# Tuning a minibinder along a strand edge of Clostridial hydrophobic W

A glycine at the end of an exposed strand marked the binding site on the target, Clostridial hydrophobic W from Streptomycetaceae. Its backbone lay open for pairing with a strand of an 85-residue minibinder. All structures and binding effects described here were computed, and none was measured.

Target sequence: MATGAASASAAPVNNTATSLANSAEALSGGAICYQAHVQKVGWQSVVCNGEVAGTTGQSLRLEALRIGVAGVGTVCAQAHIQKLGWQTPQCTSGDSDITIGTTGQSLAIQAVEVWRPTGGTIGANGHLHDIGWTGWVWGNDVLVGTVGQSIPMEAIELGVR

Starting binder: MREARERAERLYRALQRHADRYGLAVEDGENDRGPFFSIVPAREDPPLGSAIHAFRVSSSPSDERLEAIFDEIAADFARRRARQQ

Computed backbone of the complex, before any changes:
Amino acid sequence: MATGAASASAAPVNNTATSLANSAEALSGGAICYQAHVQKVGWQSVVCNGEVAGTTGQSLRLEALRIGVAGVGTVCAQAHIQKLGWQTPQCTSGDSDITIGTTGQSLAIQAVEVWRPTGGTIGANGHLHDIGWTGWVWGNDVLVGTVGQSIPMEAIELGVR
Amino acid sequence: MREARERAERLYRALQRHADRYGLAVEDGENDRGPFFSIVPAREDPPLGSAIHAFRVSSSPSDERLEAIFDEIAADFARRRARQQ
Repeated sequence: MATGAASASAAPVNNTATSLANSAEALSGGAICYQAHVQKVGWQSVVCNGEVAGTTGQSLRLEALRIGVAGVGTVCAQAHIQKLGWQTPQCTSGDSDITIGTTGQSLAIQAVEVWRPTGGTIGANGHLHDIGWTGWVWGNDVLVGTVGQSIPMEAIELGVR
Repeated sequence: MREARERAERLYRALQRHADRYGLAVEDGENDRGPFFSIVPAREDPPLGSAIHAFRVSSSPSDERLEAIFDEIAADFARRRARQQ
């Protein structure tokens, strides 16, 4: 009766004005902070600078990712979503948080692309169902994941240099 | 087993055929769960940044499926190239 409705109406998304940019600003130097929305869990705690968002070894899809930055200029992100393909890019320079992916739709993020259009280096490492960690990639514009294979991403790490 | 190695080799060749059409290449990846393949820019082209478009080594997608996947991968690299100009 109500179990499907709880899944469809998902726990409140932590989209309030508590900014990941504020968390990033509290760290010295440039920083990136992010927060995963995970199947069955909902929003996890905020993590930063290479820490794992999402889960591994539990076959729980990563559904959405909020991102905030400080001291690194502009960061843009884009997710490839199960059934939907690539979303339109979202960008931030630290004035606001951005969100890629979806919540409440039971759709996985399959790939994530992040880049720094104002210069600098950004990195990503993705944990993919049945494949495992891709390994860190670093550059101005990096991508981890899969397209067209129905393979969910389960966890991600992001970093700036 | 020999069968798993042969399947992985067939996939590698199929990936390379499709990658060649777009100036892309196939690289081996490996982690604590084993090997996988990734699609990257060809070594001869300037780098477009770093990307890992991963494939399970045990998968057997049809040529039609691979064609669709590579259309998407190629479009991604084209967007990345456009950003850097």

In the starting model, binder I52 and A54, on the third strand, made backbone hydrogen bonds to that glycine, target G145. The binder's second helix ran past target V147 and G148 toward the acidic target residues E113 and D141.

## 1. S59F

Binder S59, in the loop after the third strand, had no lasting contact with the target. Phenylalanine there was predicted to stabilize the complex, and this mutant became the working design. The ring rested against target Q149, which also gained a hydrogen bond from the backbone of binder R56. Covering Q149 probably outweighed the packing lost at target D130 and E113.

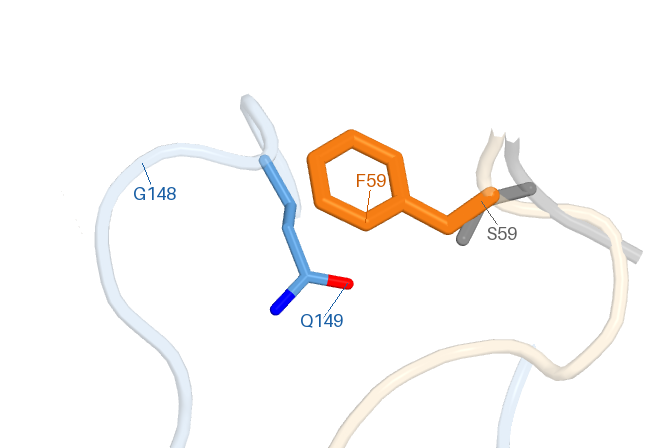
S59F beside target G148 and Q149, with the old side chain in gray, the new one in orange and target residues in blue. Dashes in these pictures mark polar contacts in a single prediction; only those that persist from model to model count as bonds in the text.

## 2. A54Q, F55Y and I69F

Binder A54 bonded through its backbone to target G145 and Q149, while binder F55 lay against target Q149 and binder I69 against target G148. Enlarging all three was predicted to destabilize the complex severely, and the mutant was dropped. It could not be placed reliably on the target. Crowding was a plausible cause, but no single mutation could be blamed.

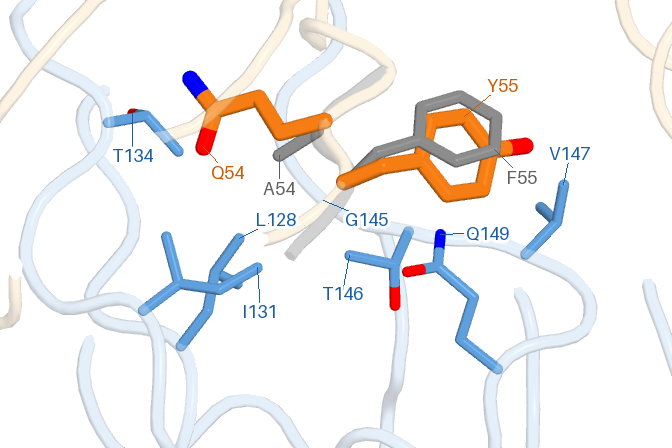
A54Q and F55Y superimposed on the earlier pose, near target L128, I131, T134, G145 and Q149.

## 3. D76E and R80Q

On the binder's second helix, D76 sat near the like charge of target E113, while R80 formed a salt bridge with that glutamate and contacted target D141. Together, D76E and R80Q were predicted to destabilize the complex greatly and were not kept. The binder changed pose, with E76 against target W136 and Q80 grazing target T134 and G135. Losing a positive charge while retaining a negative one may have driven the helix off the acidic patch.

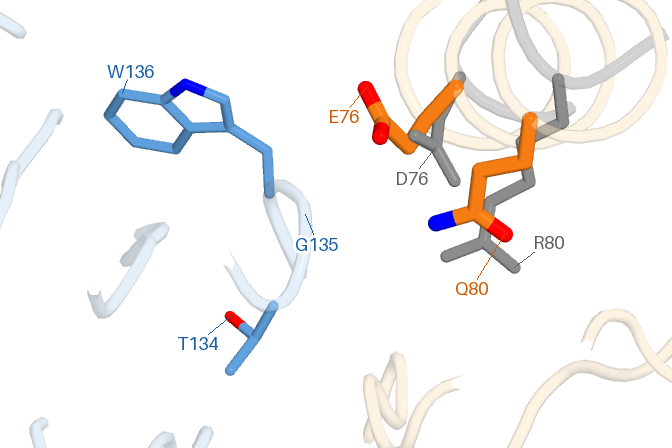
D76E and R80Q near target T134, G135 and W136, with the earlier binder superimposed on the mutant's pose.

## 4. S50G and R56N

These mutations flanked the third strand. Binder S50 had hydrogen-bonded to the backbones of target W138, D141 and L143, and binder R56 had formed a salt bridge with target D130 and touched target I131, Q149 and I151. The pair was predicted to stabilize the complex and entered the working design.

G50 kept the backbone bond to target L143, N56 still met target I131 and Q149, and binder I73 now reached target V147. The contacts, mostly losses, did not readily explain the gain. The smaller residues may have let the binder settle differently, though neither was tested alone.

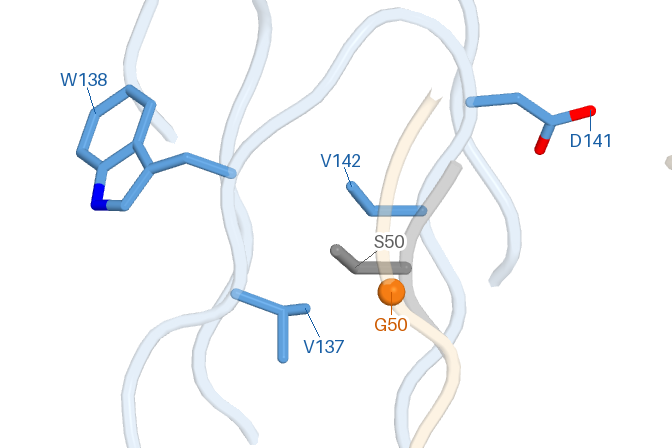
S50G beside target V137, W138, D141 and V142.

## 5. A54H and F55W

Histidine replaced binder A54, which paired with target G145, and tryptophan replaced binder F55, which leaned on target Q149. The prediction was a destabilized complex, so the working design stood. H54 touched target L128, T134, V144 and G145, and W55 stayed on target Q149. However, binder F36 and I52 both lost target T134, and I52 lost its backbone bond to target G145. The added bulk seemed to gain contacts at its neighbors' expense.

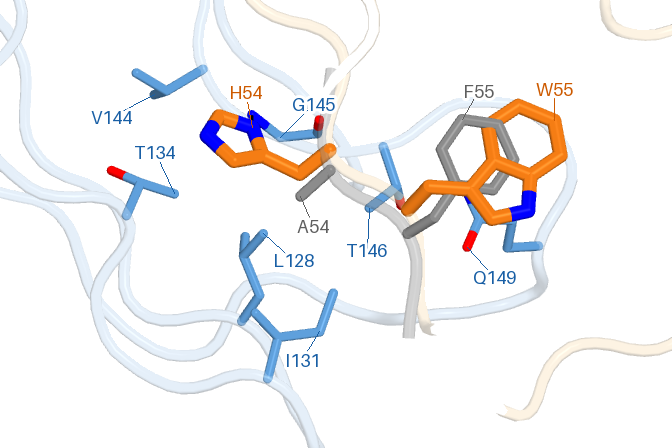
A54H and F55W among target L128, T134, V144, G145 and Q149.

## 6. A54V

This mutant changed only binder A54, the backbone partner of target G145 and Q149. Valine was predicted to destabilize the complex and was set aside. It preserved those bonds and reached target L128, I131 and T134, but binder I52 again lost T134. Even a modest branched side chain appeared to disturb the strand's fit.

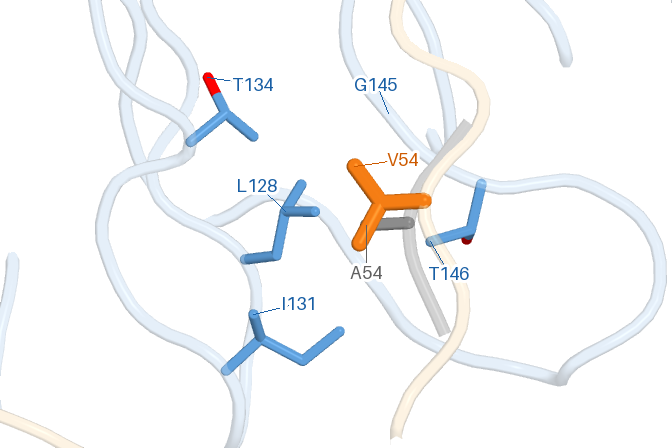
A54V near target L128, I131, T134 and G145.

## 7. A54R

Arginine put a long, flexible side chain in place of the same alanine opposite target G145. A large destabilization was predicted, and alanine stayed. R54 retained the backbone bonds, touched target L128, I131 and T134, and hydrogen-bonded to the T134 backbone. Meanwhile, binder F36 lost target T134 and binder I73 lost target V147. Every larger residue tried at position 54, alone or in combination, had fared worse, suggesting that space there was tight.

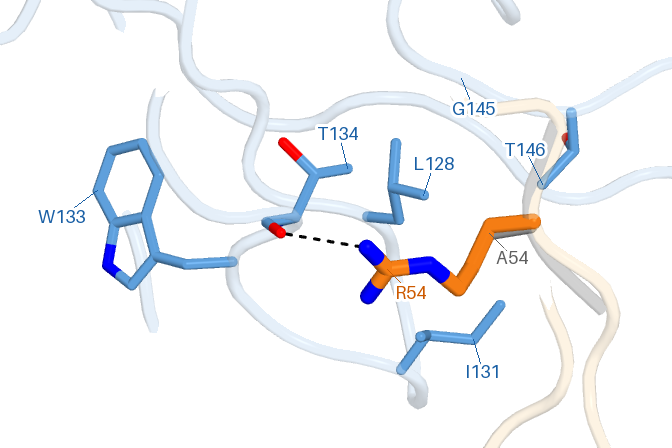
A54R near target L128, I131, W133, T134 and G145.

## 8. L48S and F55N

Binder L48, in a loop, only brushed target D141, whereas binder F55 lay against target Q149. Making both small and polar was predicted to destabilize the complex sharply, and neither mutation was retained. S48 stayed at the margin near target G139 and D141, and N55 contacted target I131 instead of Q149. Loss of the aromatic cover was a likely cause, although L48S could have contributed.

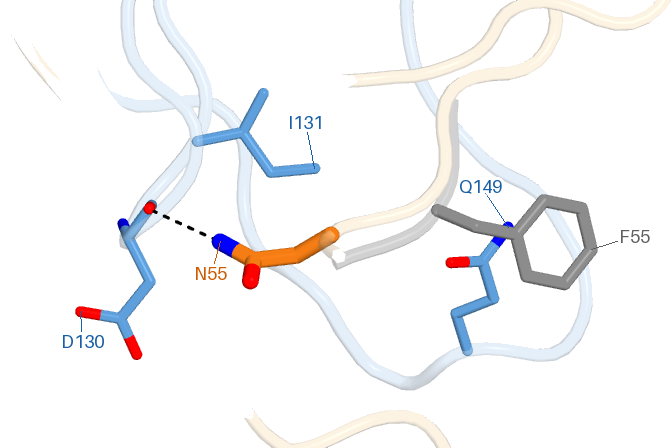
F55N with target D130, I131 and Q149.

## 9. G49A

Binder G49 made glancing contact with target G139 and D141 from its loop. Alanine was predicted to leave the stability of the complex essentially unchanged, and the working design kept glycine. A49 had no persistent target contact, so its methyl group presumably had little to add or disrupt.

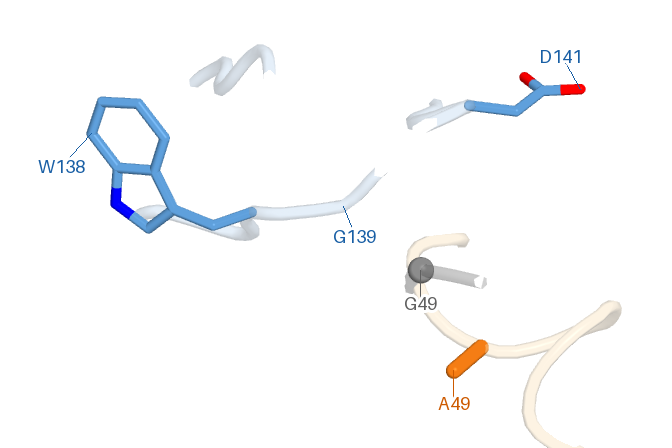
G49A near target W138, G139 and D141.

## 10. D76N

Binder D76 still held its negative charge close to target E113. Its neutral counterpart, asparagine, was predicted to stabilize the complex and was carried forward. N76 hydrogen-bonded to target E113. An amide can donate a hydrogen bond where a carboxylate cannot, so the mutation probably turned repulsion into attraction with little change in shape.

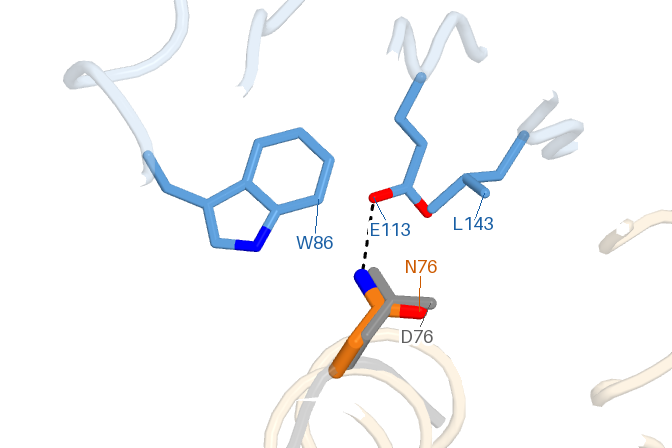
D76N beside target W86, E113 and L143.

## 11. P35K

Binder P35, on the second strand, had no regular partner on the target. Lysine in its place was predicted to destabilize the complex strongly, and proline remained. K35 found no partner either, so contacts did not explain the result. Proline's restricted backbone may have helped position binder N31 and F36, which did touch the target.

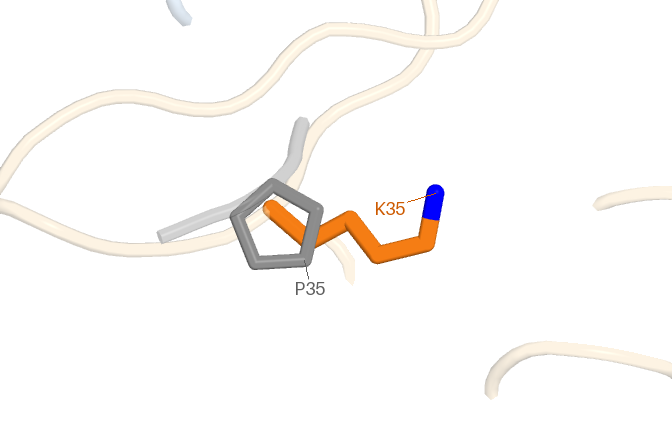
P35K, with the earlier binder superimposed on the mutant's pose and no target residue near enough to draw.

## 12. R33G

From its loop, binder R33 skimmed a patch that included target D130, I131 and G132. Removing the side chain was predicted to destabilize the complex, and the mutant went no further. G33 only grazed target I131, although binder N31 gained packing against target W133. Glycine may have loosened the loop or removed a weak attraction to target D130.

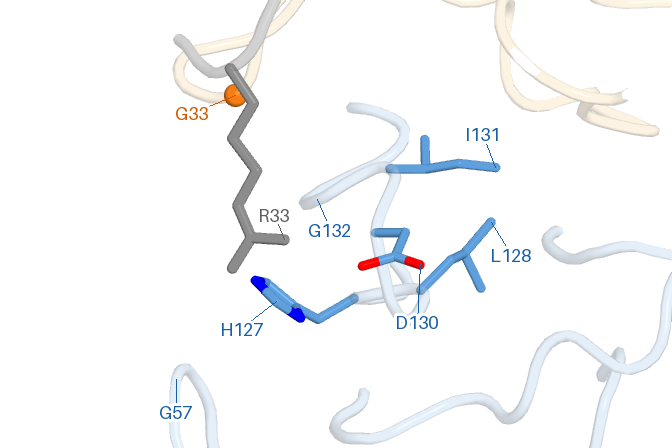
R33G near target H127, L128, D130, I131 and G132.

## 13. F59L and R80K

Binder F59 covered target Q149, and binder R80 formed salt bridges with target E113 and D141. Exchanging them for leucine and lysine was predicted to destabilize the complex substantially, so the working design was unchanged. L59 still touched target Q149, and K80 kept the salt bridges, losing only packing against target D141. Such similar contacts hardly accounted for so large an effect. The flat ring, the broad guanidinium group or both may have mattered.

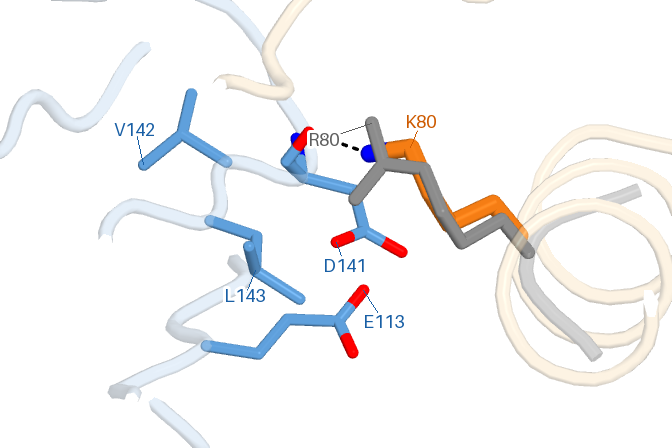
R80K with target E113, D141, V142 and L143.

## 14. R83L

Near the end of the second helix, binder R83 formed salt bridges with target E113 and D141 and rested on target W115. Leucine was predicted to destabilize the complex greatly and was rejected. L83 kept just a faint contact with target D141. A shorter, uncharged side chain apparently could neither complement the acids nor reach the tryptophan.

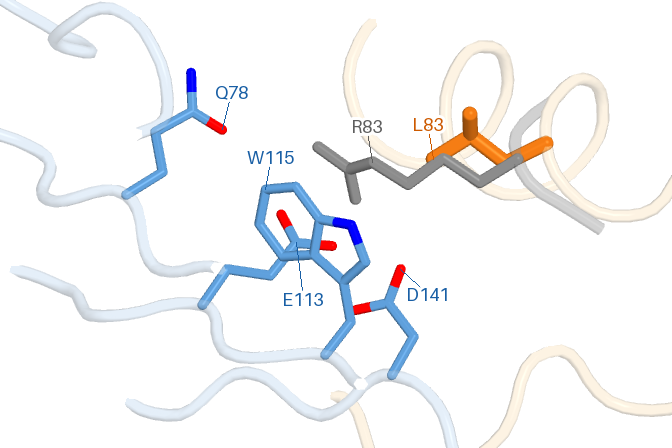
R83L with target Q78, E113, W115 and D141.

## 15. M1S, G29K and V57P

Binder M1 at the terminus, G29 in the first strand and V57 in a loop all lacked sustained target contact. The combined mutations were predicted to stabilize the complex and joined the working design. Of the new residues, only K29 reached the target, lightly at T134, while binder R80 regained packing against target E113. These contacts explained little. Lysine may have suited the strand better than glycine, or proline may have stiffened the loop, but no mutation was isolated.

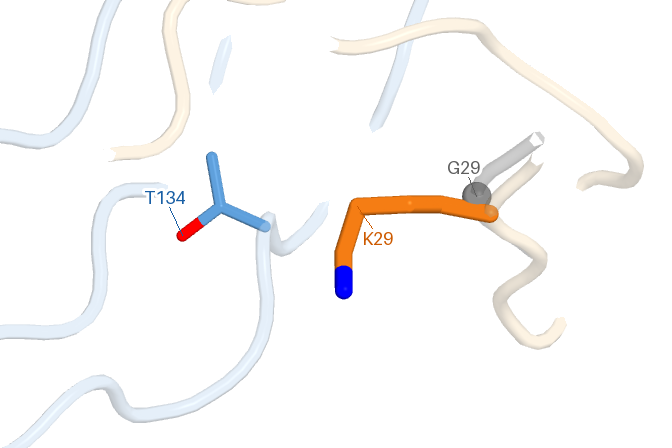
G29K beside target T134.

## The resulting design and what the target favored

The best design carried M1S, G29K, S50G, R56N, V57P, S59F and D76N. It was predicted to form a far more stable complex than the starting binder, with a confidently modelled interface.

Final binder: SREARERAERLYRALQRHADRYGLAVEDKENDRGPFFSIVPAREDPPLGGAIHAFNPSFSPSDERLEAIFDEIAANFARRRARQQ

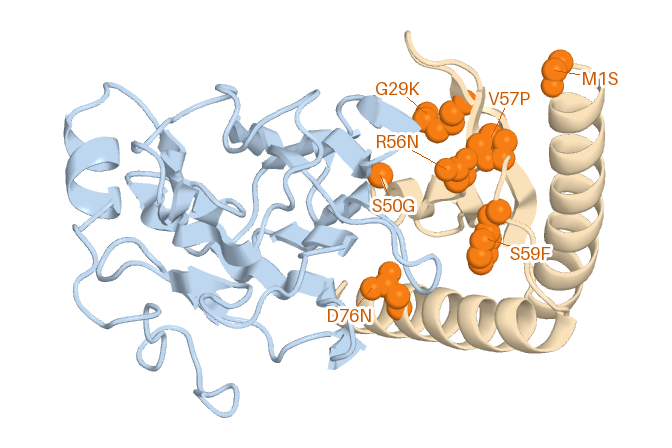
The final complex, with the target in pale blue, the binder in pale orange and side chains that differ from the start as orange spheres.

The predictions favored a binder whose backbone, at G50, I52 and A54, paired closely with target L143 and G145. Position 54 did best as alanine, with the hydrophobic binder residues F36 and I52 meeting target T134. Aromatic rings at binder positions 55 and 59 appeared to suit target Q149. Opposite target E113 and D141, the models favored a neutral amide at binder position 76 and arginine at 83. Arginine probably suited position 80 too, though it was never changed alone.

The predictions argued against bulk at binder position 54, even when it added contacts, and against negative charge or lost positive charge beside the acidic patch. They also favored retaining binder P35 and R33, whose sparse target contacts understated the predicted cost of replacing them.